Antibody variants against a Bacillus LuxR-type domain

This site asks an antibody to satisfy closely spaced acidic and basic side chains while also covering the nonpolar surface beside them. Burying a charge without a partner is costly, so shape and polarity have to be matched together. The target is an HTH luxR-type domain-containing protein from Bacillus, and the binder is an antibody Fv. All structures and binding effects described here come from computation, not measurement.

Target sequence: MKRMLTERELEVAIYVAKGLTDAEISRKIYVSPRRISTIINHIKEKWHIHSRVELGILVYHYGFIDAPLFSNKESHLFEKVAQ

Starting design: VH: EVQLVESGGGLVQPGGSLRLSCAASGFTSNYYSDNWVRQAPGKGLEWVGEIPIDGNRITTHYAESVKGRFTISRDDSKNSLYLQMNSLKTEDTAVYYCARFGLTYSSATGSLIRFSPWGQGTTVTVSS VL: DIVMTQTPLSLSVTPGQPASISCKSSQSLRNNPDSSKLNWVLQKPGQSPQRLIYENEFRDSGVPDRFSGSGSGTDFTLKISRVEAEDVGVYYCMQSLKGRTFGQGTKLEIK

Modelled complex:
Amino acid sequence: MKRMLTERELEVAIYVAKGLTDAEISRKIYVSPRRISTIINHIKEKWHIHSRVELGILVYHYGFIDAPLFSNKESHLFEKVAQ
Amino acid sequence: EVQLVESGGGLVQPGGSLRLSCAASGFTSNYYSDNWVRQAPGKGLEWVGEIPIDGNRITTHYAESVKGRFTISRDDSKNSLYLQMNSLKTEDTAVYYCARFGLTYSSATGSLIRFSPWGQGTTVTVSS
Amino acid sequence: DIVMTQTPLSLSVTPGQPASISCKSSQSLRNNPDSSKLNWVLQKPGQSPQRLIYENEFRDSGVPDRFSGSGSGTDFTLKISRVEAEDVGVYYCMQSLKGRTFGQGTKLEIK
């Protein structure tokens, strides 16, 4: 199964899920925007998805990030929905 | 910062069993890969096995030399990694290290921080 | 199983001079077209190991930029542009494509 990302791929995937653009990710990790786009395409291939939206959903689903809009009082509700 | 501390090493006879522990403290990532690596006296590094944390804990992997005799487990409630060693042989004599490869998100900087701590090691001696 | 072979096994370098360590794998370490699962680990005298390079070319946190990794497929090189006294120790390459396997190590000493 090809679901496991490399360390670099996972780093990029988390930034995508946090809402960063390729240019913003490029500045964070000092990799060209073209290289970032290539890495994202490899993630999509490994996870059998087609869009950044799906990528962000899977990053959350696999537990790599918390949901971005949670308050302390609301976090339990969104975790149940994401299952 | 993450710190790893191994314990449980000691002297054991061939055929015996021993359980090593690796306690993690400090900030932890949302994900990491935990490894056991050993070093026989005067020798190089040898990987023993890994247990990744990827939401599903899909597969532990072991070096061929220990497969069937060693078992890696993790107790997330205690933030601890374990190595159960059975049917020990003299060639298992080594310093055993735990190592973690992970990422943690800093909301203060909006950046991921990569960390790769290794413990100080615990000595296992298998001798008559 | 993937066998990792390092050359040289020992290296003596004058401070300020470059150093280069070769690592060859018995199988390609390419995970996808632009990613190779090759790592470099340093063990300084009397210390626990520390990772320097992951995925062939990327430095781990806090690793000085005088360390660089290159190569592809089965042939990899670690370069130190200017060796410093703190760089002494044993350098290991390690594949992480199928389990993990270390090379024999290269001992770096200062002349």
């Amino acid at each position: 199964m090809k679901r496991m990302l490399t360390e670099r791929e996972l780093e990029v995937a988390i930034y995508v899920a946090k809402g960063l653009t390729d240019a913003e990710i490029s500045r964070k990790i000092y990799v060209s925007p073209r290289r970032i786009s290539t890495i994202i395409n490899h993630i999509k291939e490994k996870w059998h998805i087609h869009s950044r939206v799906e990528l962000g959903i899977l990053v959350y689903h696999y537990g790599f990030i918390d949901a971005p809009l949670f308050s302390n009082k609301e976090s339990h509700l969104f975790e149940k929905v994401a299952q | 910062e993450v710190q790893l501390v191994e314990s449980g090493g000691g002297l054991v006879q061939p055929g015996g069993s021993l359980r090593l522990s690796c306690a993690a403290s400090g900030f932890t990532s949302n994900y990491y890969s935990d490894n056991w690596v050993r070093q026989a006296p005067g020798k190089g590094l040898e990987w023993v096995g890994e247990i990744p944390i990827d939401g599903n804990r899909i597969t532990t992997h072991y070096a061929e030399s220990v497969k069937g005799r060693f078992t890696i487990s993790r107790d997330d409630s205690k933030n601890s990694l374990y190595l159960q060693m059975n049917s020990l042989k003299t060639e298992d004599t080594a310093v055993y290290y735990c190592a973690r490869f992970g990422l943690t998100y800093s909301s203060a900087t909006g950046s991921l921080i990569r960390f790769s701590p290794w413990g100080q090691g615990t000595t296992v001696t298998v001798s008559s | 199983d993937i066998v990792m072979t390092q050359t040289p096994l020992s290296l003596s370098v004058t401070p300020g001079q470059p150093a280069s360590i070769s690592c060859k794998s018995s199988q390609s370490l390419r995970n996808n077209p632009d990613s190779s699962k090759l790592n470099w680990v340093l063990q300084k005298p009397g210390q626990s190991p520390q990772r320097l390079i992951y995925e062939n070319e990327f430095r781990d946190s806090g690793v000085p930029d005088r360390f660089s990794g290159s190569g592809s497929g089965t042939d990899f090189t670690l370069k130190i542009s200017r060796v410093e006294a703190e760089d002494v120790g044993v350098y290991y390459c390690m594949q992480s494509l199928k389990g993990r396997t270390f090379g024999q190590g290269t001992k770096l000493e200062i002349k």

Binder residues are marked HC for heavy chain or LC for light chain and numbered sequentially along each. At the start, the third HC loop lies against target E11, I14, Y15, K18 and K28, while the LC mainly meets target T6 through E9 and R35. Each candidate is made from, and compared with, the best design so far, called the template.

The first candidate swaps N to I at HC position 30 and Y to H at LC position 54, and it ranks worse. In the template, HC N30 only grazes target G63, F64 and I65, while LC Y54 rests against target E7. The variant cannot be placed reliably on the target, so its contacts are unknown, and either swap could be responsible.

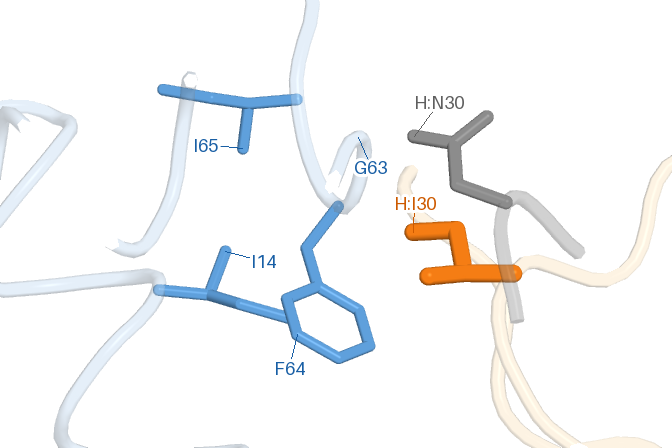
N to I at HC position 30, with the old side chain gray, the new one orange, and target I14, G63, F64 and I65 blue. Here and below, any dashes link polar atoms that lie close in one sampled model; the text counts only contacts that most of the models share.

Swapping L to W at HC position 112 is predicted to impair binding. The leucine nestles among target E11, I14 and Y15, with its backbone hydrogen-bonded to Y15. No dependable pose emerges for tryptophan, whose large ring is plausibly too bulky to let the loop sit so close to the helix.

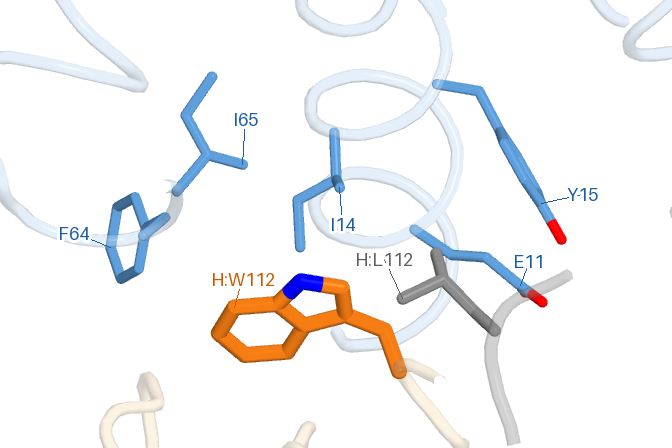
L to W at HC position 112, overlaid on the earlier pose, with target E11, I14, Y15, F64 and I65.

The next candidate, Y to Q at HC position 105, ranks worse. Tyrosine lies against target K18, and an aromatic face suits the long hydrocarbon stem of lysine. The glutamine variant's position is uncertain, but a flexible amide probably makes a poorer cover for that stem.

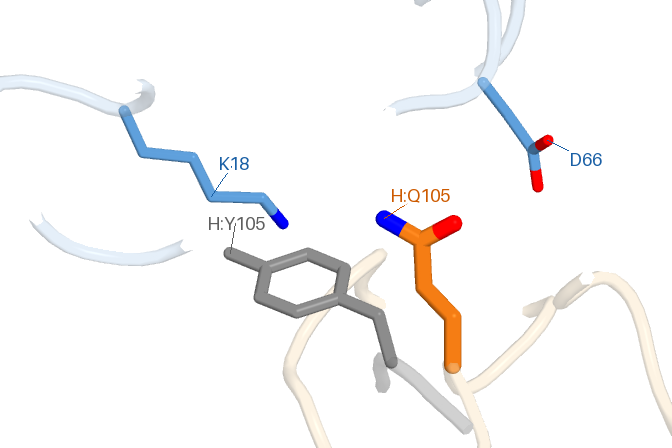
Y to Q at HC position 105, near target K18 and D66.

Together, S to E at HC position 111 and F to Y at LC position 58 are predicted to diminish binding. The serine hydrogen-bonds to target K28, and the phenylalanine leans on target R8. Glutamate might look like a natural partner for lysine, but there is no trustworthy pose to support that pairing, and the two effects cannot be separated here.

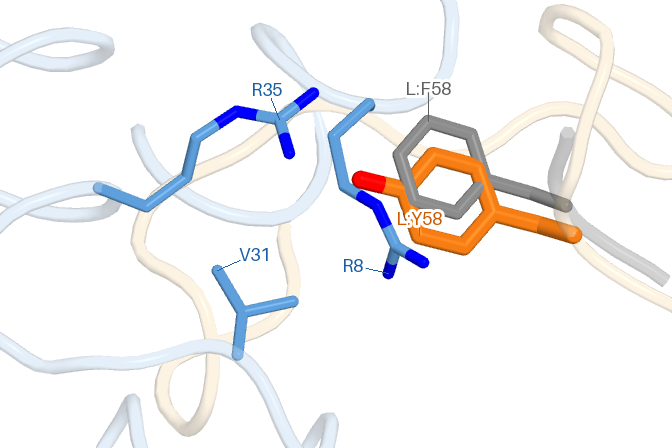
F to Y at LC position 58, overlaid on the earlier pose, with target R8, V31 and R35.

With S to G at HC position 107 and S to T at HC position 111, the design ranks worse. HC S107 has no lasting target contact, whereas HC S111 bonds to target K28. The new arrangement is unresolved. Glycine may loosen the loop, or threonine's methyl group may turn the hydroxyl away from its partner.

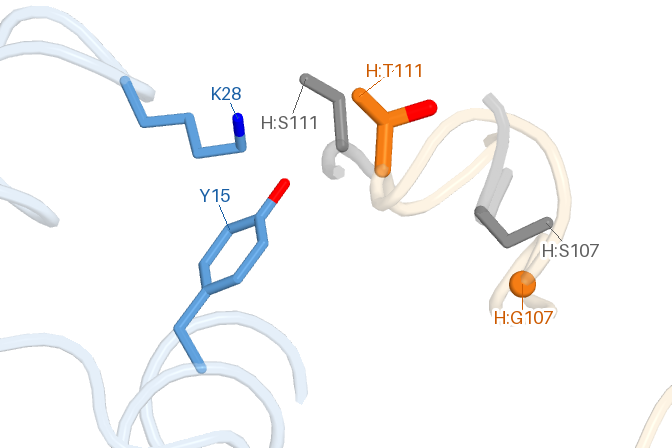
S to T at HC position 111 and S to G at HC position 107, with target Y15 and K28.

Changing L to P at HC position 112 is predicted to impair binding. No convincing complex is obtained. Proline lacks a backbone NH and constrains the chain, so it could disturb both leucine's backbone hydrogen bond to target Y15 and its fit against E11 and I14.

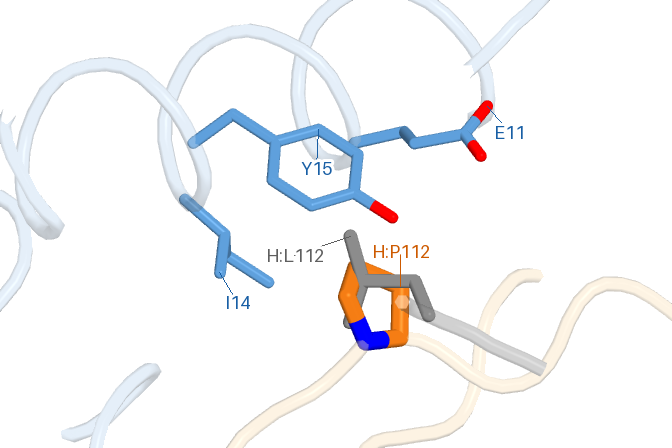
L to P at HC position 112, beside target E11, I14 and Y15.

A swap of E to Y at LC position 55 ranks worse. The glutamate touches target T6 and R8 and hydrogen-bonds to T6 and the backbone of E7 and R8. This is the start of a helix, where exposed NH groups welcome a carboxylate. Tyrosine, which yields no reliable placement, presumably cannot reproduce that cap.

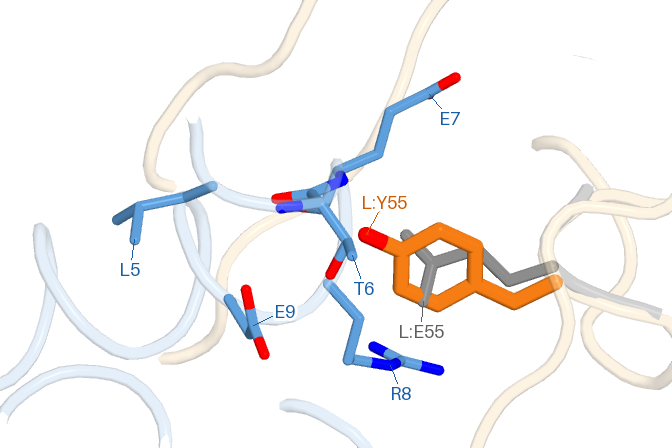
E to Y at LC position 55, overlaid on the earlier pose, with target L5 through E9.

Pairing D to Y at HC position 54 with L to I at HC position 112 is predicted to improve binding. Where aspartate only skims target M4 and Y62, tyrosine settles against M4, L5 and F64 and hydrogen-bonds to the L5 backbone. Isoleucine keeps leucine's contacts. Elsewhere, HC N30 gains hydrogen bonds to target G63 and D66, and HC L103 shifts from target E11 to E7, while HC T109 loses target K28 and LC E55 stops lying against target R8. An aromatic ring on a nonpolar patch is an attractive explanation, but neither swap is tested alone. Both enter the template.

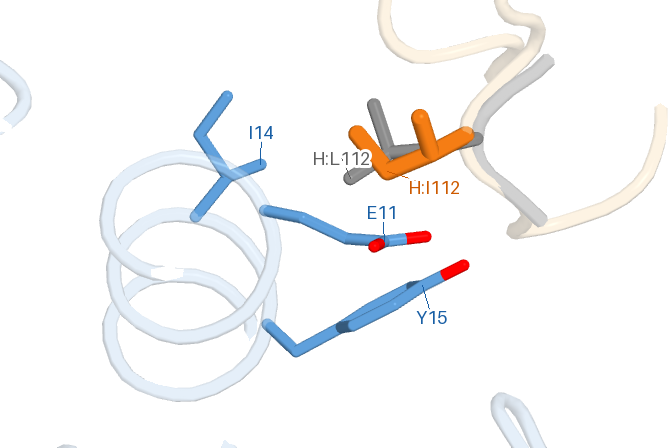
L to I at HC position 112, beside target E11, I14 and Y15.

The candidate with G to Y at HC position 55 and F to Y at LC position 58 ranks about the same. HC Y55 covers target Y62 and F64, which glycine scarcely reaches, and LC Y58 stays on target R8 while adding a hydrogen bond to R35. However, HC N30 loses its bond to target D66 and HC L103 leaves target E7, perhaps cancelling the gains. Neither swap is kept.

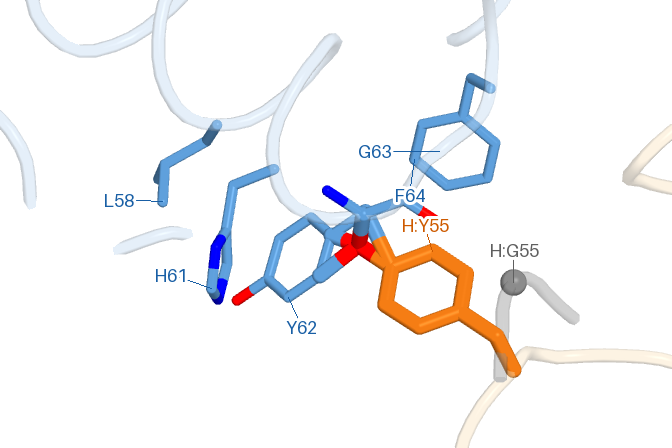
G to Y at HC position 55, with the old binder overlaid on the new pose, near target H61, Y62, G63 and F64.

On its own, P to I at HC position 52 ranks far better. Although the proline touches target M4 in the starting design, it has no steady contact in the current template, and neither does isoleucine. The gains lie elsewhere: HC Y31 meets target E7, HC N56 meets target Y62, and LC E55 again lies against target R8. Removing proline's constraint may let the second HC loop seat better, though the contacts alone do not explain so large an effect. This becomes the template.

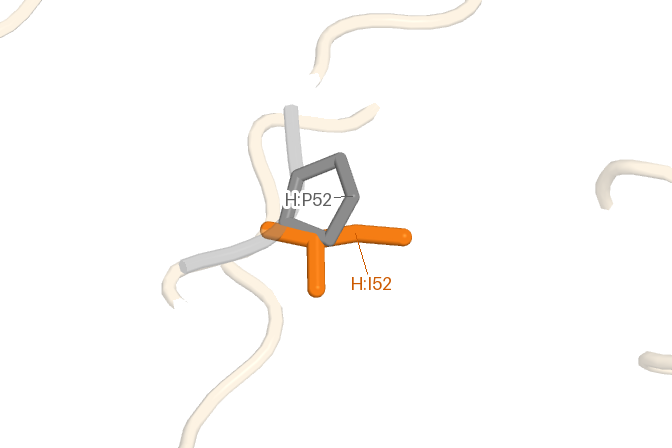
P to I at HC position 52, with no target residue near enough to draw.

Swapping N to E at LC position 31 leaves predicted binding about level. Both residues touch target T6 and bond through their backbone to target R3. Glutamate turns a hydrogen bond with target K46 into a salt bridge and also pairs with R3, but it sits close to target E9. That repulsion may offset the attraction, and the template keeps asparagine.

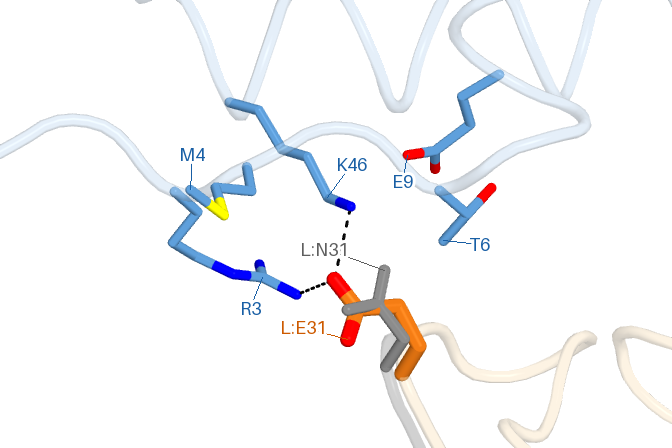
N to E at LC position 31, among target R3, M4, T6, E9 and K46.

Combining I to V at HC position 112 with K to L at LC position 37 is predicted to boost binding. Valine preserves the contacts with target E11, I14 and Y15. Leucine fits against target T6, which lysine only brushes, and may better suit threonine's methyl group. LC N31 also gains hydrogen bonds to target R3 and E9, as does HC N30 to the backbone of target F64. The credit cannot be divided, and both swaps are carried forward.

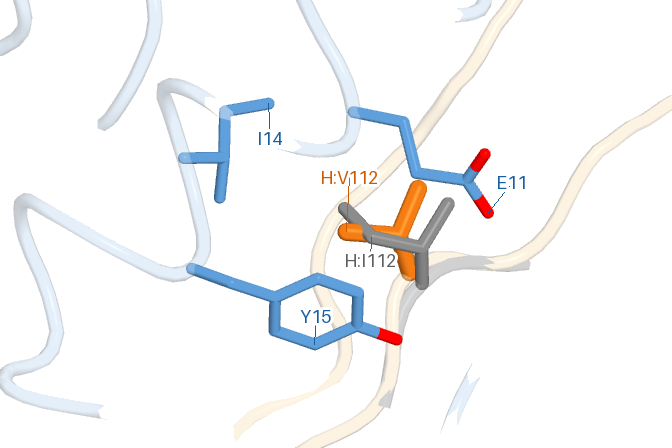
I to V at HC position 112, beside target E11, I14 and Y15.

The ranking hardly moves with Y to F at HC position 31 and R to N at HC position 57.

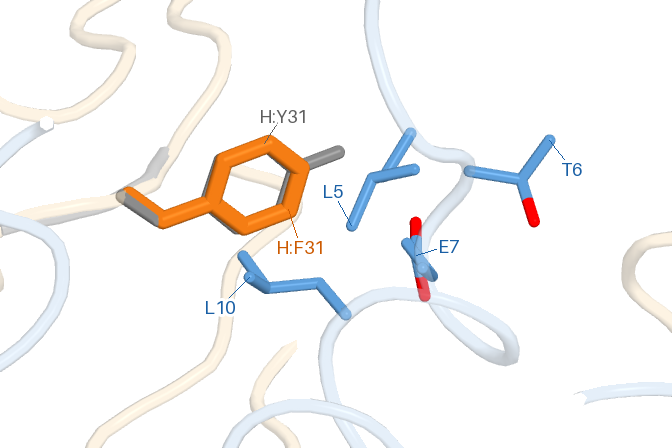
Y to F at HC position 31, near target L5, T6, E7 and L10.

Swapping R to E at HC position 57 and E to D at LC position 57 makes little difference to predicted binding. HC E57 lies against target M1, which arginine barely reaches. So does HC N57 in the preceding candidate, suggesting that this edge is indifferent to charge; that candidate's HC F31 also keeps tyrosine's contacts with target E7 and L10, so the hydroxyl appears dispensable. Here, the shorter LC D57 retains the salt bridge to target R35. Both candidates lose a hydrogen bond from LC N31 to target R3, and neither replaces the template.

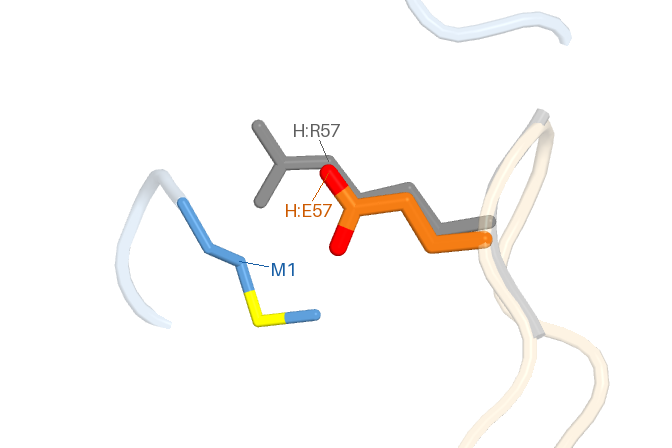
R to E at HC position 57, next to target M1.

The candidate with E to Q at both LC positions 55 and 57 is predicted to diminish binding. LC Q55 keeps the hydrogen bonds at the helix start but no longer rests on target R8, and LC Q57 trades the salt bridge with target R35 for a glancing contact. HC Y31 also loses target E7, and LC N31 its bond to target E9. Removing negative charge near these arginines is a likely cause, though neither swap is isolated.

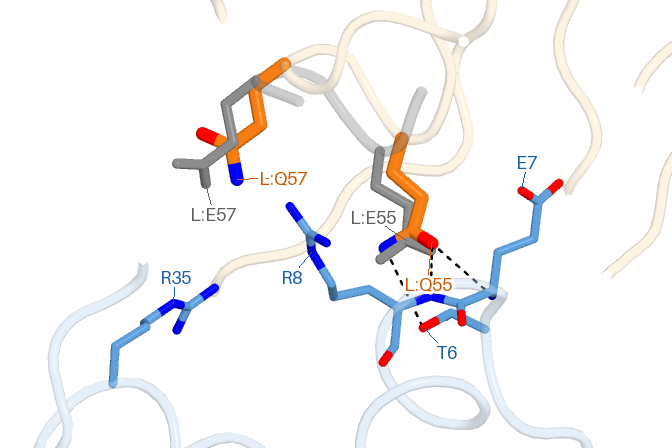
E to Q at LC positions 55 and 57, with target T6, E7, R8 and R35.

With N to Y at LC position 31 and F to Y at LC position 58, the design ranks about the same. LC Y31 gives up asparagine's side-chain hydrogen bonds to target R3, E9 and K46, instead lying along R3 and bonding to the M4 backbone. LC Y58 again reaches target R35. Neighbors in the first LC loop gain contacts with target R35, H42 and K46, but LC L37 leaves target T6. It looks like an even trade, and the template stands.

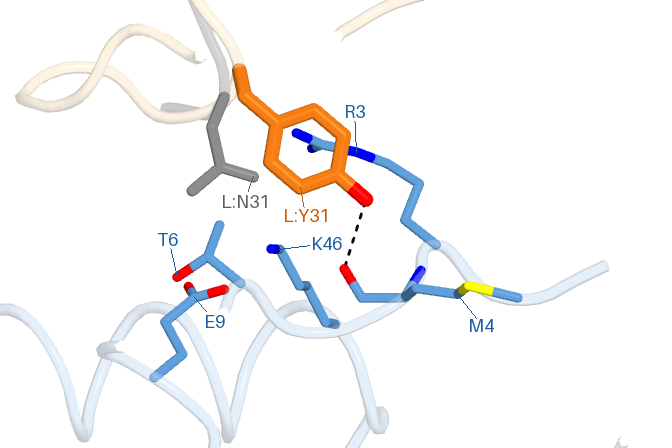
N to Y at LC position 31, among target R3, M4, T6, E9 and K46.

The best design overall carries P to I at HC position 52, D to Y at HC position 54, L to V at HC position 112 and K to L at LC position 37. It ranks far better than the start, and its interface is predicted with confidence.

Final design: VH: EVQLVESGGGLVQPGGSLRLSCAASGFTSNYYSDNWVRQAPGKGLEWVGEIIIYGNRITTHYAESVKGRFTISRDDSKNSLYLQMNSLKTEDTAVYYCARFGLTYSSATGSVIRFSPWGQGTTVTVSS VL: DIVMTQTPLSLSVTPGQPASISCKSSQSLRNNPDSSLLNWVLQKPGQSPQRLIYENEFRDSGVPDRFSGSGSGTDFTLKISRVEAEDVGVYYCMQSLKGRTFGQGTKLEIK

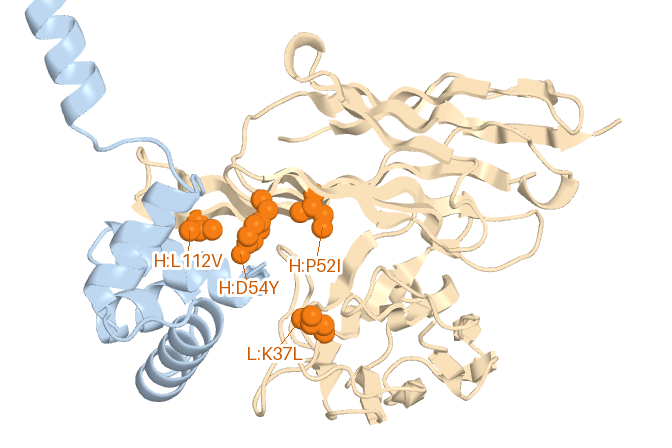
The whole final complex, with the target pale blue, the binder pale orange, and side chains that differ from the start as orange spheres.

On the HC side, the predictions favor a modest aliphatic residue at position 112, against target E11, I14 and Y15. Leucine, isoleucine and valine all fit, whereas tryptophan and proline are best avoided. They favor tyrosine over glutamine at HC 105, beside target K18, and strongly prefer isoleucine to proline at HC 52, apparently for indirect reasons. Tyrosine at HC 54, over target M4 and F64, and leucine at LC 37, against target T6, each belong to a favorable pair. Either tyrosine or phenylalanine serves at HC 31. Serine is the safer choice at HC 111, facing target K28, since both candidates that replace it rank worse, albeit with second swaps.

On the LC side, the predictions favor keeping the acids: glutamate at position 55 to cap the target helix at E7 and R8, and glutamate or aspartate at position 57 to pair with target R35. Tyrosine at LC 55, or amides at both positions, should be avoided. LC 31, LC 58, HC 55 and HC 57 appear more permissive, and the candidates that add contacts there bring no clear gain in predicted binding.